Mutations in a minibinder against oxidoreductase UcpA

The target is oxidoreductase UcpA from the Terrabacteria group, and the sequence shown may be just one domain of it.

Target sequence: MAKLDGKVALITGAALGLGQGIASVYAKYGAKLCLFDRDPQVEATAQELRDSYQIDIISYIGDVSRLEDLEAAVSQTIQAFGHLDIACCNAGICKLAPFEEMTDQIRDQHINVNIKGVWNTCQATIKPMLKQRAGAIVIASSVTGGFGC

Starting binder sequence: SNIFYFRIGPDDDEDDDDYEQRDSVVLETDNGQRYRMEMRLEKRGDRYRLTLRLRNLDTGEEEEQVLADI

Predicted starting complex, target first:
Amino acid sequence: MAKLDGKVALITGAALGLGQGIASVYAKYGAKLCLFDRDPQVEATAQELRDSYQIDIISYIGDVSRLEDLEAAVSQTIQAFGHLDIACCNAGICKLAPFEEMTDQIRDQHINVNIKGVWNTCQATIKPMLKQRAGAIVIASSVTGGFGC
Amino acid sequence: SNIFYFRIGPDDDEDDDDYEQRDSVVLETDNGQRYRMEMRLEKRGDRYRLTLRLRNLDTGEEEEQVLADI
Repeated sequence: MAKLDGKVALITGAALGLGQGIASVYAKYGAKLCLFDRDPQVEATAQELRDSYQIDIISYIGDVSRLEDLEAAVSQTIQAFGHLDIACCNAGICKLAPFEEMTDQIRDQHINVNIKGVWNTCQATIKPMLKQRAGAIVIASSVTGGFGC
Repeated sequence: SNIFYFRIGPDDDEDDDDYEQRDSVVLETDNGQRYRMEMRLEKRGDRYRLTLRLRNLDTGEEEEQVLADI
């Protein structure tokens, strides 16, 4: 198992659940992190990991459906840590709208956010990685079965 | 529902060679729609090209975009 010492990772969907679990593993192995989530809980998650593992972590509260949020988070990551080695796209974290007010437009928006989020994350992270001539993109898709049913 | 992984940059052995990496993942939305996202990274000399392709597996509709050509 390779250590992640010296690696910098951006993890989307990192506030809770599977994304939080991925962030914990990366932190345990020494990665510096940018944790990205629309849920403000991501800052508490970041603080828990700082306290537990004594690693450098920043957080960004943003929406993966907004490319400019991801570009800003990538920029802050590079400003803080000098580079970006790993982008971890956690596609399985979209919450459902309440039943009673679900419309076709809301349903389409949720579909687009999940898929667009992975697309936008790849788009925002690939240019710095190509400039560095180094990096890796990981897409984790596990809402129903990819990671331990 | 798989982990999709690809890597940018030289390995120890064949850093100068042209190459192509492809991988894809099936992504499910909350309402059960399924999409295949395919990524293709091509290295030709000193240039890299990344292409994303998204296919709705229920309708067959496809979208493709070159995200980087550097």

All structures here are computer models, and every binding outcome is predicted from them, not measured.

The first mutant, V26N, ranks about level with the starting design, which remains the parent sequence. Val26, on the binder's second strand, only grazes the target's Ser141. With the polar asparagine there, the model finds no reliable placement for the binder, so the tie says little about the new side chain's interactions.

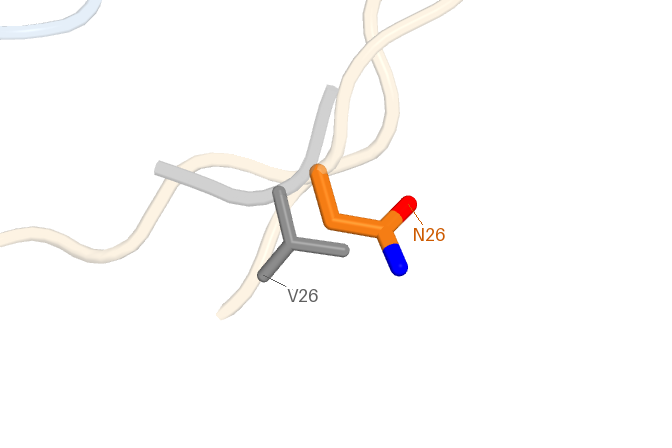
V26N is shown with no target residue near enough to draw, in the colors used for all close-ups: old side chain gray, new one orange, target residues blue. The close-ups each come from a single predicted structure, whose polar contacts are dashed; the discussion ignores those that don't recur across predictions.

V26L also leaves the ranking essentially unchanged. Leucine brushes the target's Ser141 as lightly as valine does. Elsewhere, binder Ile8 trades packing against target Gly135 for Arg133, and binder Asp30 reaches target Lys95. Position 26 appears to matter little, and the parent keeps its valine.

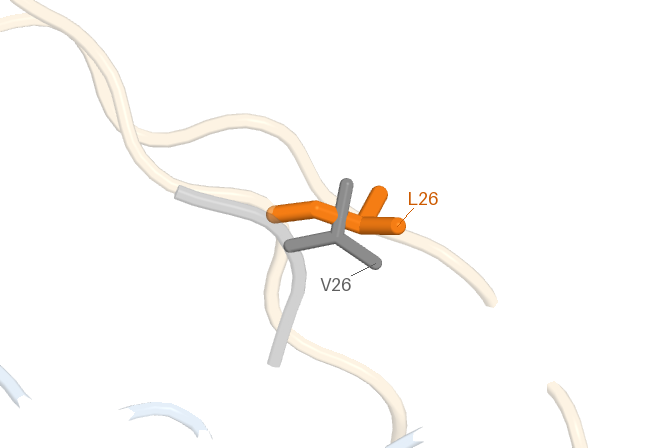
V26L is shown with no target residue within drawing range.

R7F brings a large predicted gain. Arg7, on the binder's first strand, makes only glancing contact with Gly135 and Ala136 of a target strand, whereas phenylalanine rests against Ala136. An aromatic ring plausibly covers this small nonpolar patch better than a flexible, charged side chain.

The binder also shifts. Its Tyr48 gains a hydrogen bond to target Arg133 and its Ala68 meets Lys127, while its Tyr5 leaves Ala136 and its Met39 leaves Cys122. Some of the benefit may come from this repositioning. The mutant becomes the parent sequence.

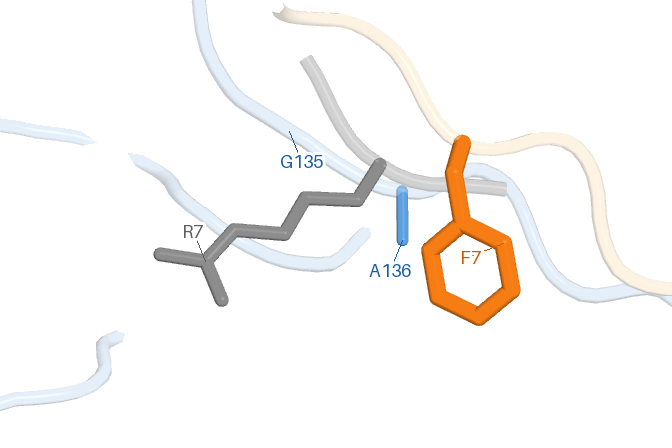
R7F is shown beside the target's Gly135 and Ala136.

L54Y ranks far below the new parent. Leu54, on the binder's fourth strand, lies against Ile115 and Trp119 of a target helix. The tyrosine mutant has no dependable modeled pose, so its contacts cannot be read. A larger, rigid ring with a polar tip may not fit the space that leucine fills.

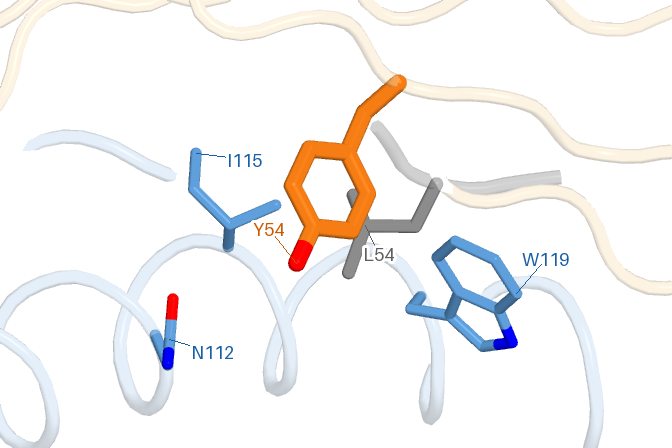
L54Y is shown with the target's Asn112, Ile115 and Trp119.

With M37K, the predicted loss is large. Met37, on the binder's third strand, contacts Val118 on the same target helix. Lysine instead forms a hydrogen bond to target Ser141, and the binder adopts a different pose. A charge is probably unwelcome on this hydrophobic surface, and the new hydrogen bond does not make up for the change.

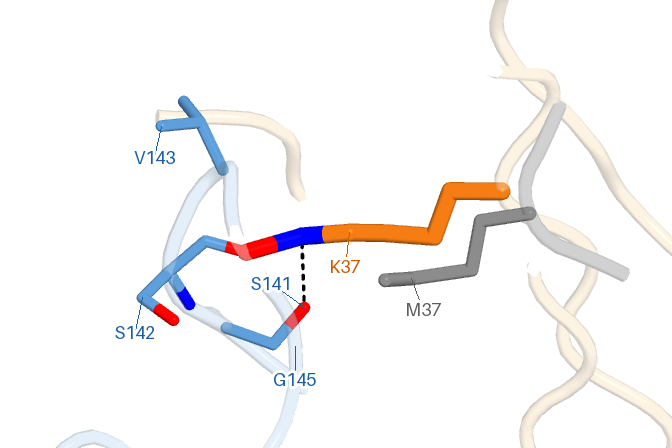
M37K is shown with the target's Ser141, Ser142, Val143 and Gly145, with the old binder overlaid on the new pose.

The I3A mutant underperforms its parent in silico. Ile3, on the binder's first strand, skims target Val138, Ile139 and Ala140. Alanine does settle against Val138, but the binder moves: its Val25 gains contact with target Ile139, while its Ile8 loses Ala134 and its Ala68 loses Lys127. The larger hydrophobic side chain may help position the strand despite its light contacts.

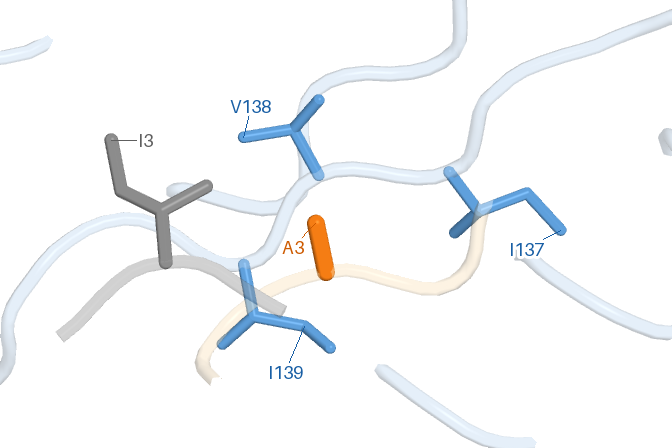
I3A is shown near the target's Ile137, Val138 and Ile139, with the old binder superimposed on the new pose.

S1N makes no appreciable difference to the ranking. Ser1, in the loop at the binder's N-terminus, sits against target Ser142, while asparagine only brushes Leu18, Ser141 and Ser142. The chain end seems to accept either small polar residue, and serine stays.

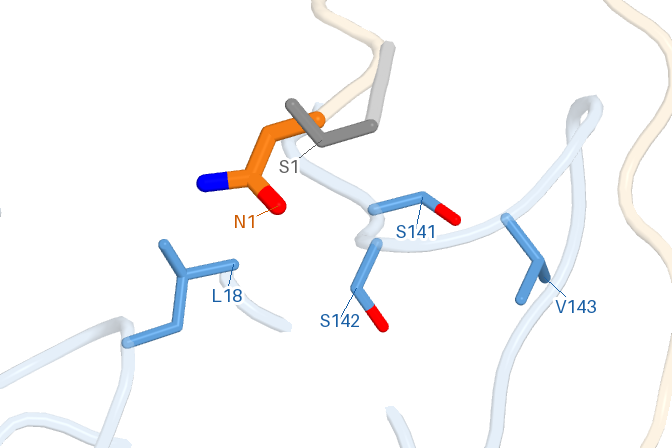
S1N is shown with the target's Leu18, Ser141, Ser142 and Val143.

Y35W is markedly inferior by the score. Tyr35, on the binder's third strand, leans on target Ile115. Tryptophan keeps that contact and adds Ile111 in the neighboring loop. The contacts do not explain the loss, but they show that touching more of the target need not improve a design.

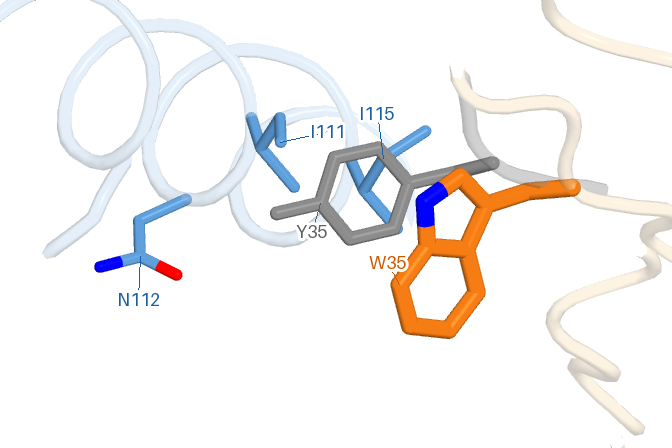
Y35W is shown with the target's Ile111, Asn112 and Ile115.

A68L produces a steep predicted loss. Ala68, on the binder's fifth strand, sits against Lys127 in a target helix, and with leucine the binder can no longer be placed with confidence. One possibility is that the two surfaces approach too closely here for a longer, branched side chain.

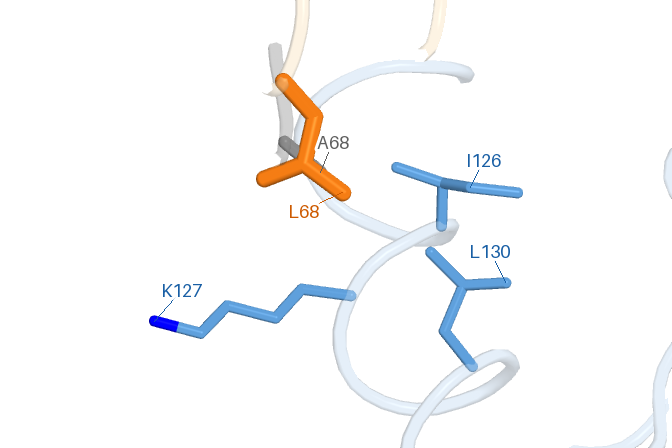
A68L is shown with the target's Ile126, Lys127 and Leu130.

Q65F, too, ranks much lower than the parent. Gln65, on the binder's fifth strand, lies against target Trp119. Phenylalanine could in principle stack on that ring, but the modeled complex is too uncertain to show any such interaction. Glutamine's flexibility or polar end may suit this spot better.

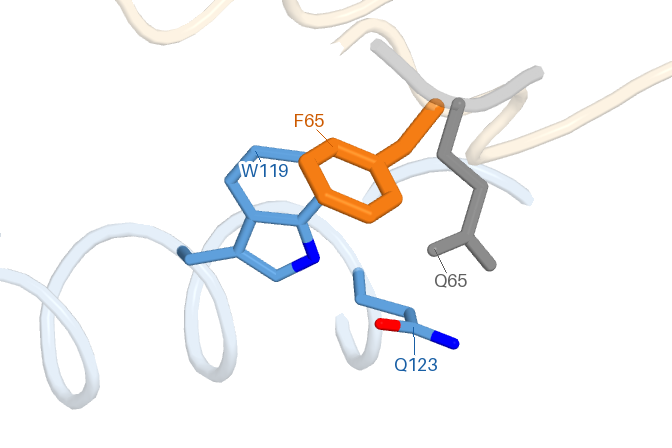
Q65F is shown with the target's Trp119 and Gln123, with the mutant overlaid on the earlier design's pose.

I3E underperforms badly in silico. The binder's Ile3 lightly touches the nonpolar stretch from target Val138 to Ala140, and the glutamate mutant yields no trustworthy pose. Together with the alanine result, this suggests that the position favors hydrophobic bulk, with a negative charge costing more than a small side chain.

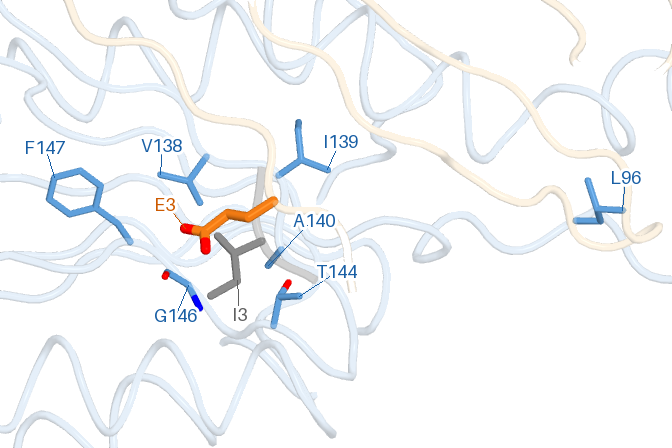
I3E is shown among the target's Leu96, Val138, Ile139, Ala140, Thr144, Gly146 and Phe147.

L50F ranks far higher than the parent. Leu50, on the binder's fourth strand, presses against Ile126 in a target helix, and phenylalanine has the same partner. The contacts alone therefore do not account for the gain, though the broader ring may fill the hydrophobic space more completely. This mutant, carrying both R7F and L50F, becomes the parent sequence.

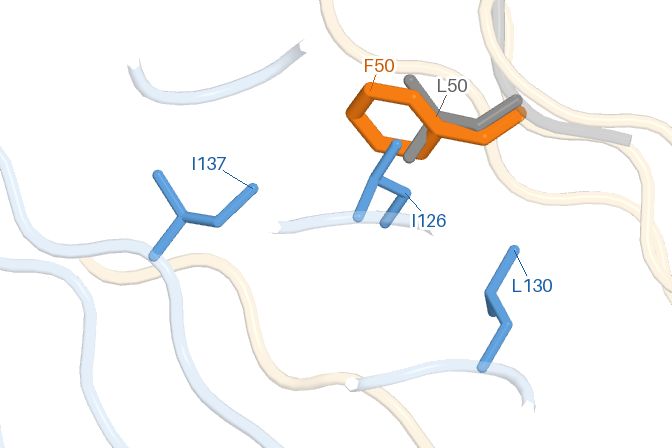
L50F is shown with the target's Ile126, Leu130 and Ile137.

For F4A, the prediction is a large loss. Phe4, on the binder's first strand, engages target Ile139 through both backbone hydrogen bonding and side-chain packing. Alanine preserves only the backbone pairing. Binder Val25 and Val26 pick up contacts with target Ile139, Ser141 and Val143, but binder Met39 loses Ile137, and Tyr48 loses its hydrogen bond to Arg133. Strand pairing appears to need the support of the ring's hydrophobic packing.

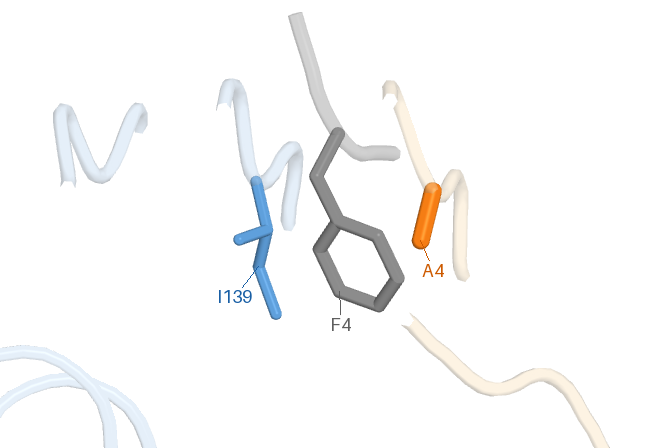
F4A is shown next to the target's Ile139.

The T29A mutant is about even with its parent by the score. On the binder's second strand, threonine and alanine both contact target Asn112 and Ile115. The hydroxyl and extra methyl group seem dispensable, but removing them brings no advantage, so Thr29 is retained.

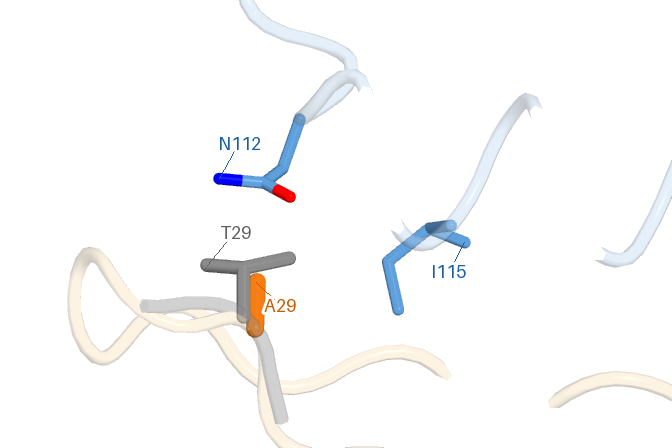
T29A is shown with the target's Asn112 and Ile115.

M39Q falls far down the ranking. Met39, on the binder's third strand, rests on Ile137 of the target strand. Glutamine holds no lasting contact with the target, and the binder shifts, bringing its Phe6 side chain against Ile137. Because the two residues are similar in length, the polar amide is the likely problem at this nonpolar site.

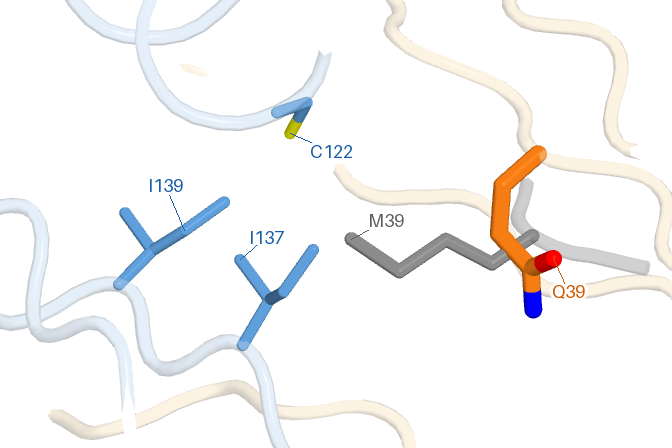
M39Q is shown with the target's Cys122, Ile137 and Ile139.

G32F gives neither a clear predicted gain nor a clear loss. Neither glycine nor phenylalanine at this position on the binder's third strand stays in contact with the target. The pose adjusts, and binder Asn2 and Asn31 gain hydrogen bonds to target Ser141 and Asn112, respectively. The added ring apparently has no target surface to cover, and the mutation is not kept.

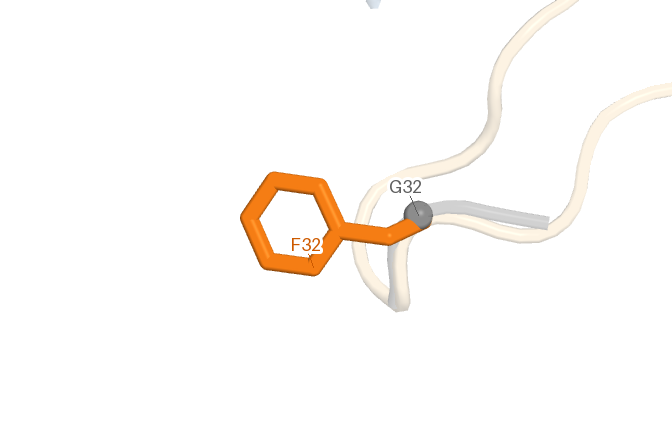
G32F is shown with the old binder overlaid on the new pose and no target residue close enough to include.

F6E is far inferior to the parent by the score. Phe6, on the binder's first strand, pairs through its backbone with target Ile137, whereas glutamate contacts Ala136 instead. The binder shifts, losing the backbone bonds from its Asn2 to Ser141 and from its Phe4 to Ile139, along with its Tyr5 contact on Val138. A charge here seems to unsettle the strand pairing well beyond the mutated residue.

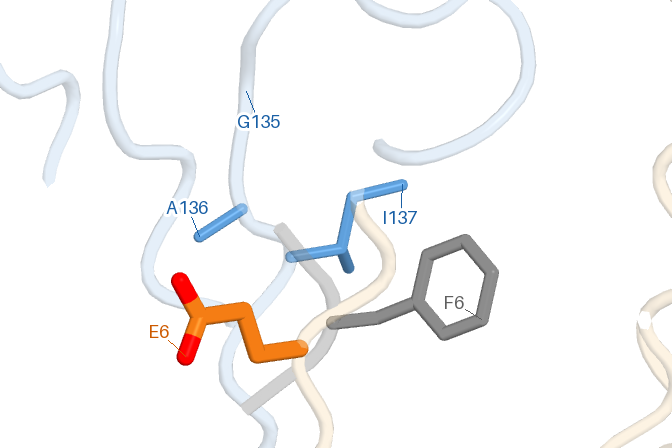
F6E is shown alongside the target's Gly135, Ala136 and Ile137.

F50Y results in a large predicted loss. Tyrosine still touches target Ile126, as the binder's Phe50 does, but binder Met39 loses contact with target Ile137. The side chains differ only by a hydroxyl, which may crowd the site or be buried without a hydrogen-bonding partner. Since phenylalanine outperforms both leucine and tyrosine in silico, the position appears to favor a large, wholly nonpolar side chain.

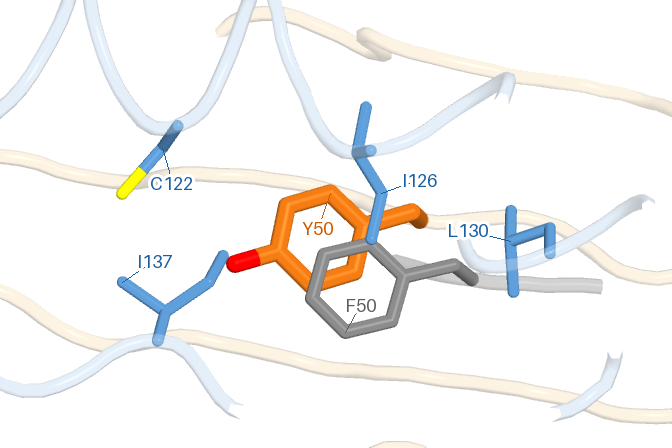
F50Y is shown with the target's Cys122, Ile126, Leu130 and Ile137.

I8T ranks below the parent. Ile8, on the binder's first strand, nestles against target Ile126, Met129, Ala134 and Gly135, and its backbone pairs with Gly135. The smaller, more polar threonine keeps no stable target contact. The strand slides by two residues, so binder Asn2 pairs with target Ile139 instead of Ser141, and binder Phe4 with Ile137 instead of Ile139. Isoleucine therefore seems to anchor the strand in register.

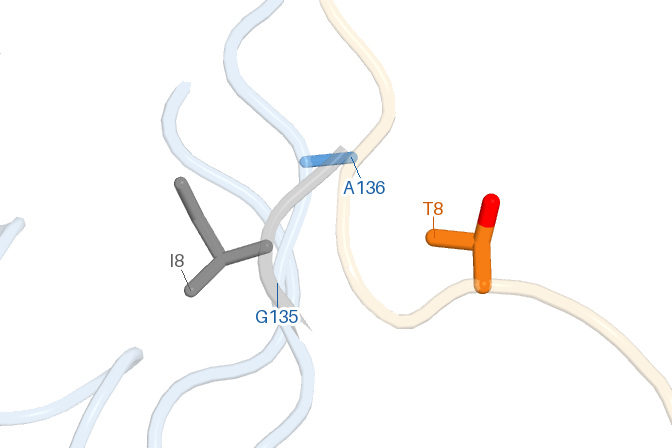
I8T is shown near the target's Gly135 and Ala136, with the old binder superimposed on the new pose.

The best design overall carries R7F and L50F. It ranks far above the starting design, and its interface is predicted with confidence.

Final binder sequence: SNIFYFFIGPDDDEDDDDYEQRDSVVLETDNGQRYRMEMRLEKRGDRYRFTLRLRNLDTGEEEEQVLADI

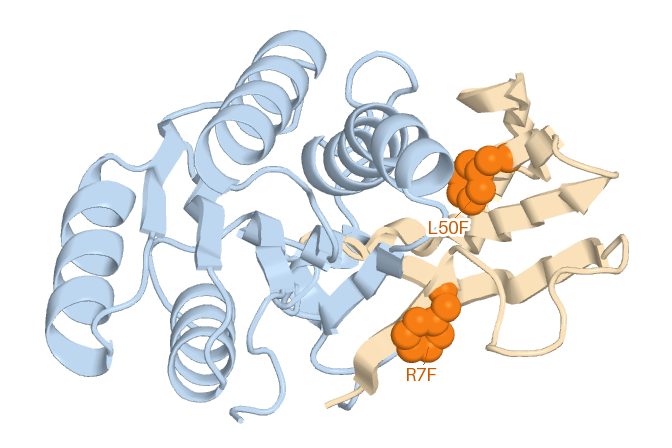
The whole final complex is shown with the target in pale blue, the binder in pale orange and the side chains that differ from the start as orange spheres.

The predictions favor a binder that pairs one strand with the target's strand from Gly135 to Ser141. Binder Asn2, Phe4, Phe6 and Ile8 bond through their backbones to target Ser141, Ile139, Ile137 and Gly135, respectively. That strand does best with substantial hydrophobic side chains: isoleucine at 3 and 8, and phenylalanine at 4, 6 and 7, the last covering target Ala136.

The rest of the binder's sheet covers the target's helical surface from Ile115 to Leu130 and the adjacent Ile137. Here the models prefer nonpolar side chains of fitting size: methionine at 37 against target Val118, methionine at 39 against Ile137, phenylalanine at 50 against Ile126, and leucine at 54 against Ile115 and Trp119. Binder Leu27, Leu52, Leu67 and Ile70 add packing, and Tyr48 hydrogen bonds to target Arg133, though none of these was mutated. Positions 1, 26, 29 and 32 tolerate the changes tried without a predicted benefit.

The predictions argue against charged or polar replacements at binder positions 3, 6, 8, 37 and 39, against trimming 3 or 4 to alanine, and against a hydroxyl on the ring at 50. They also disfavor adding bulk indiscriminately, since Tyr35, Leu54, Gln65 and Ala68 each rank far above the larger residue tried in their place.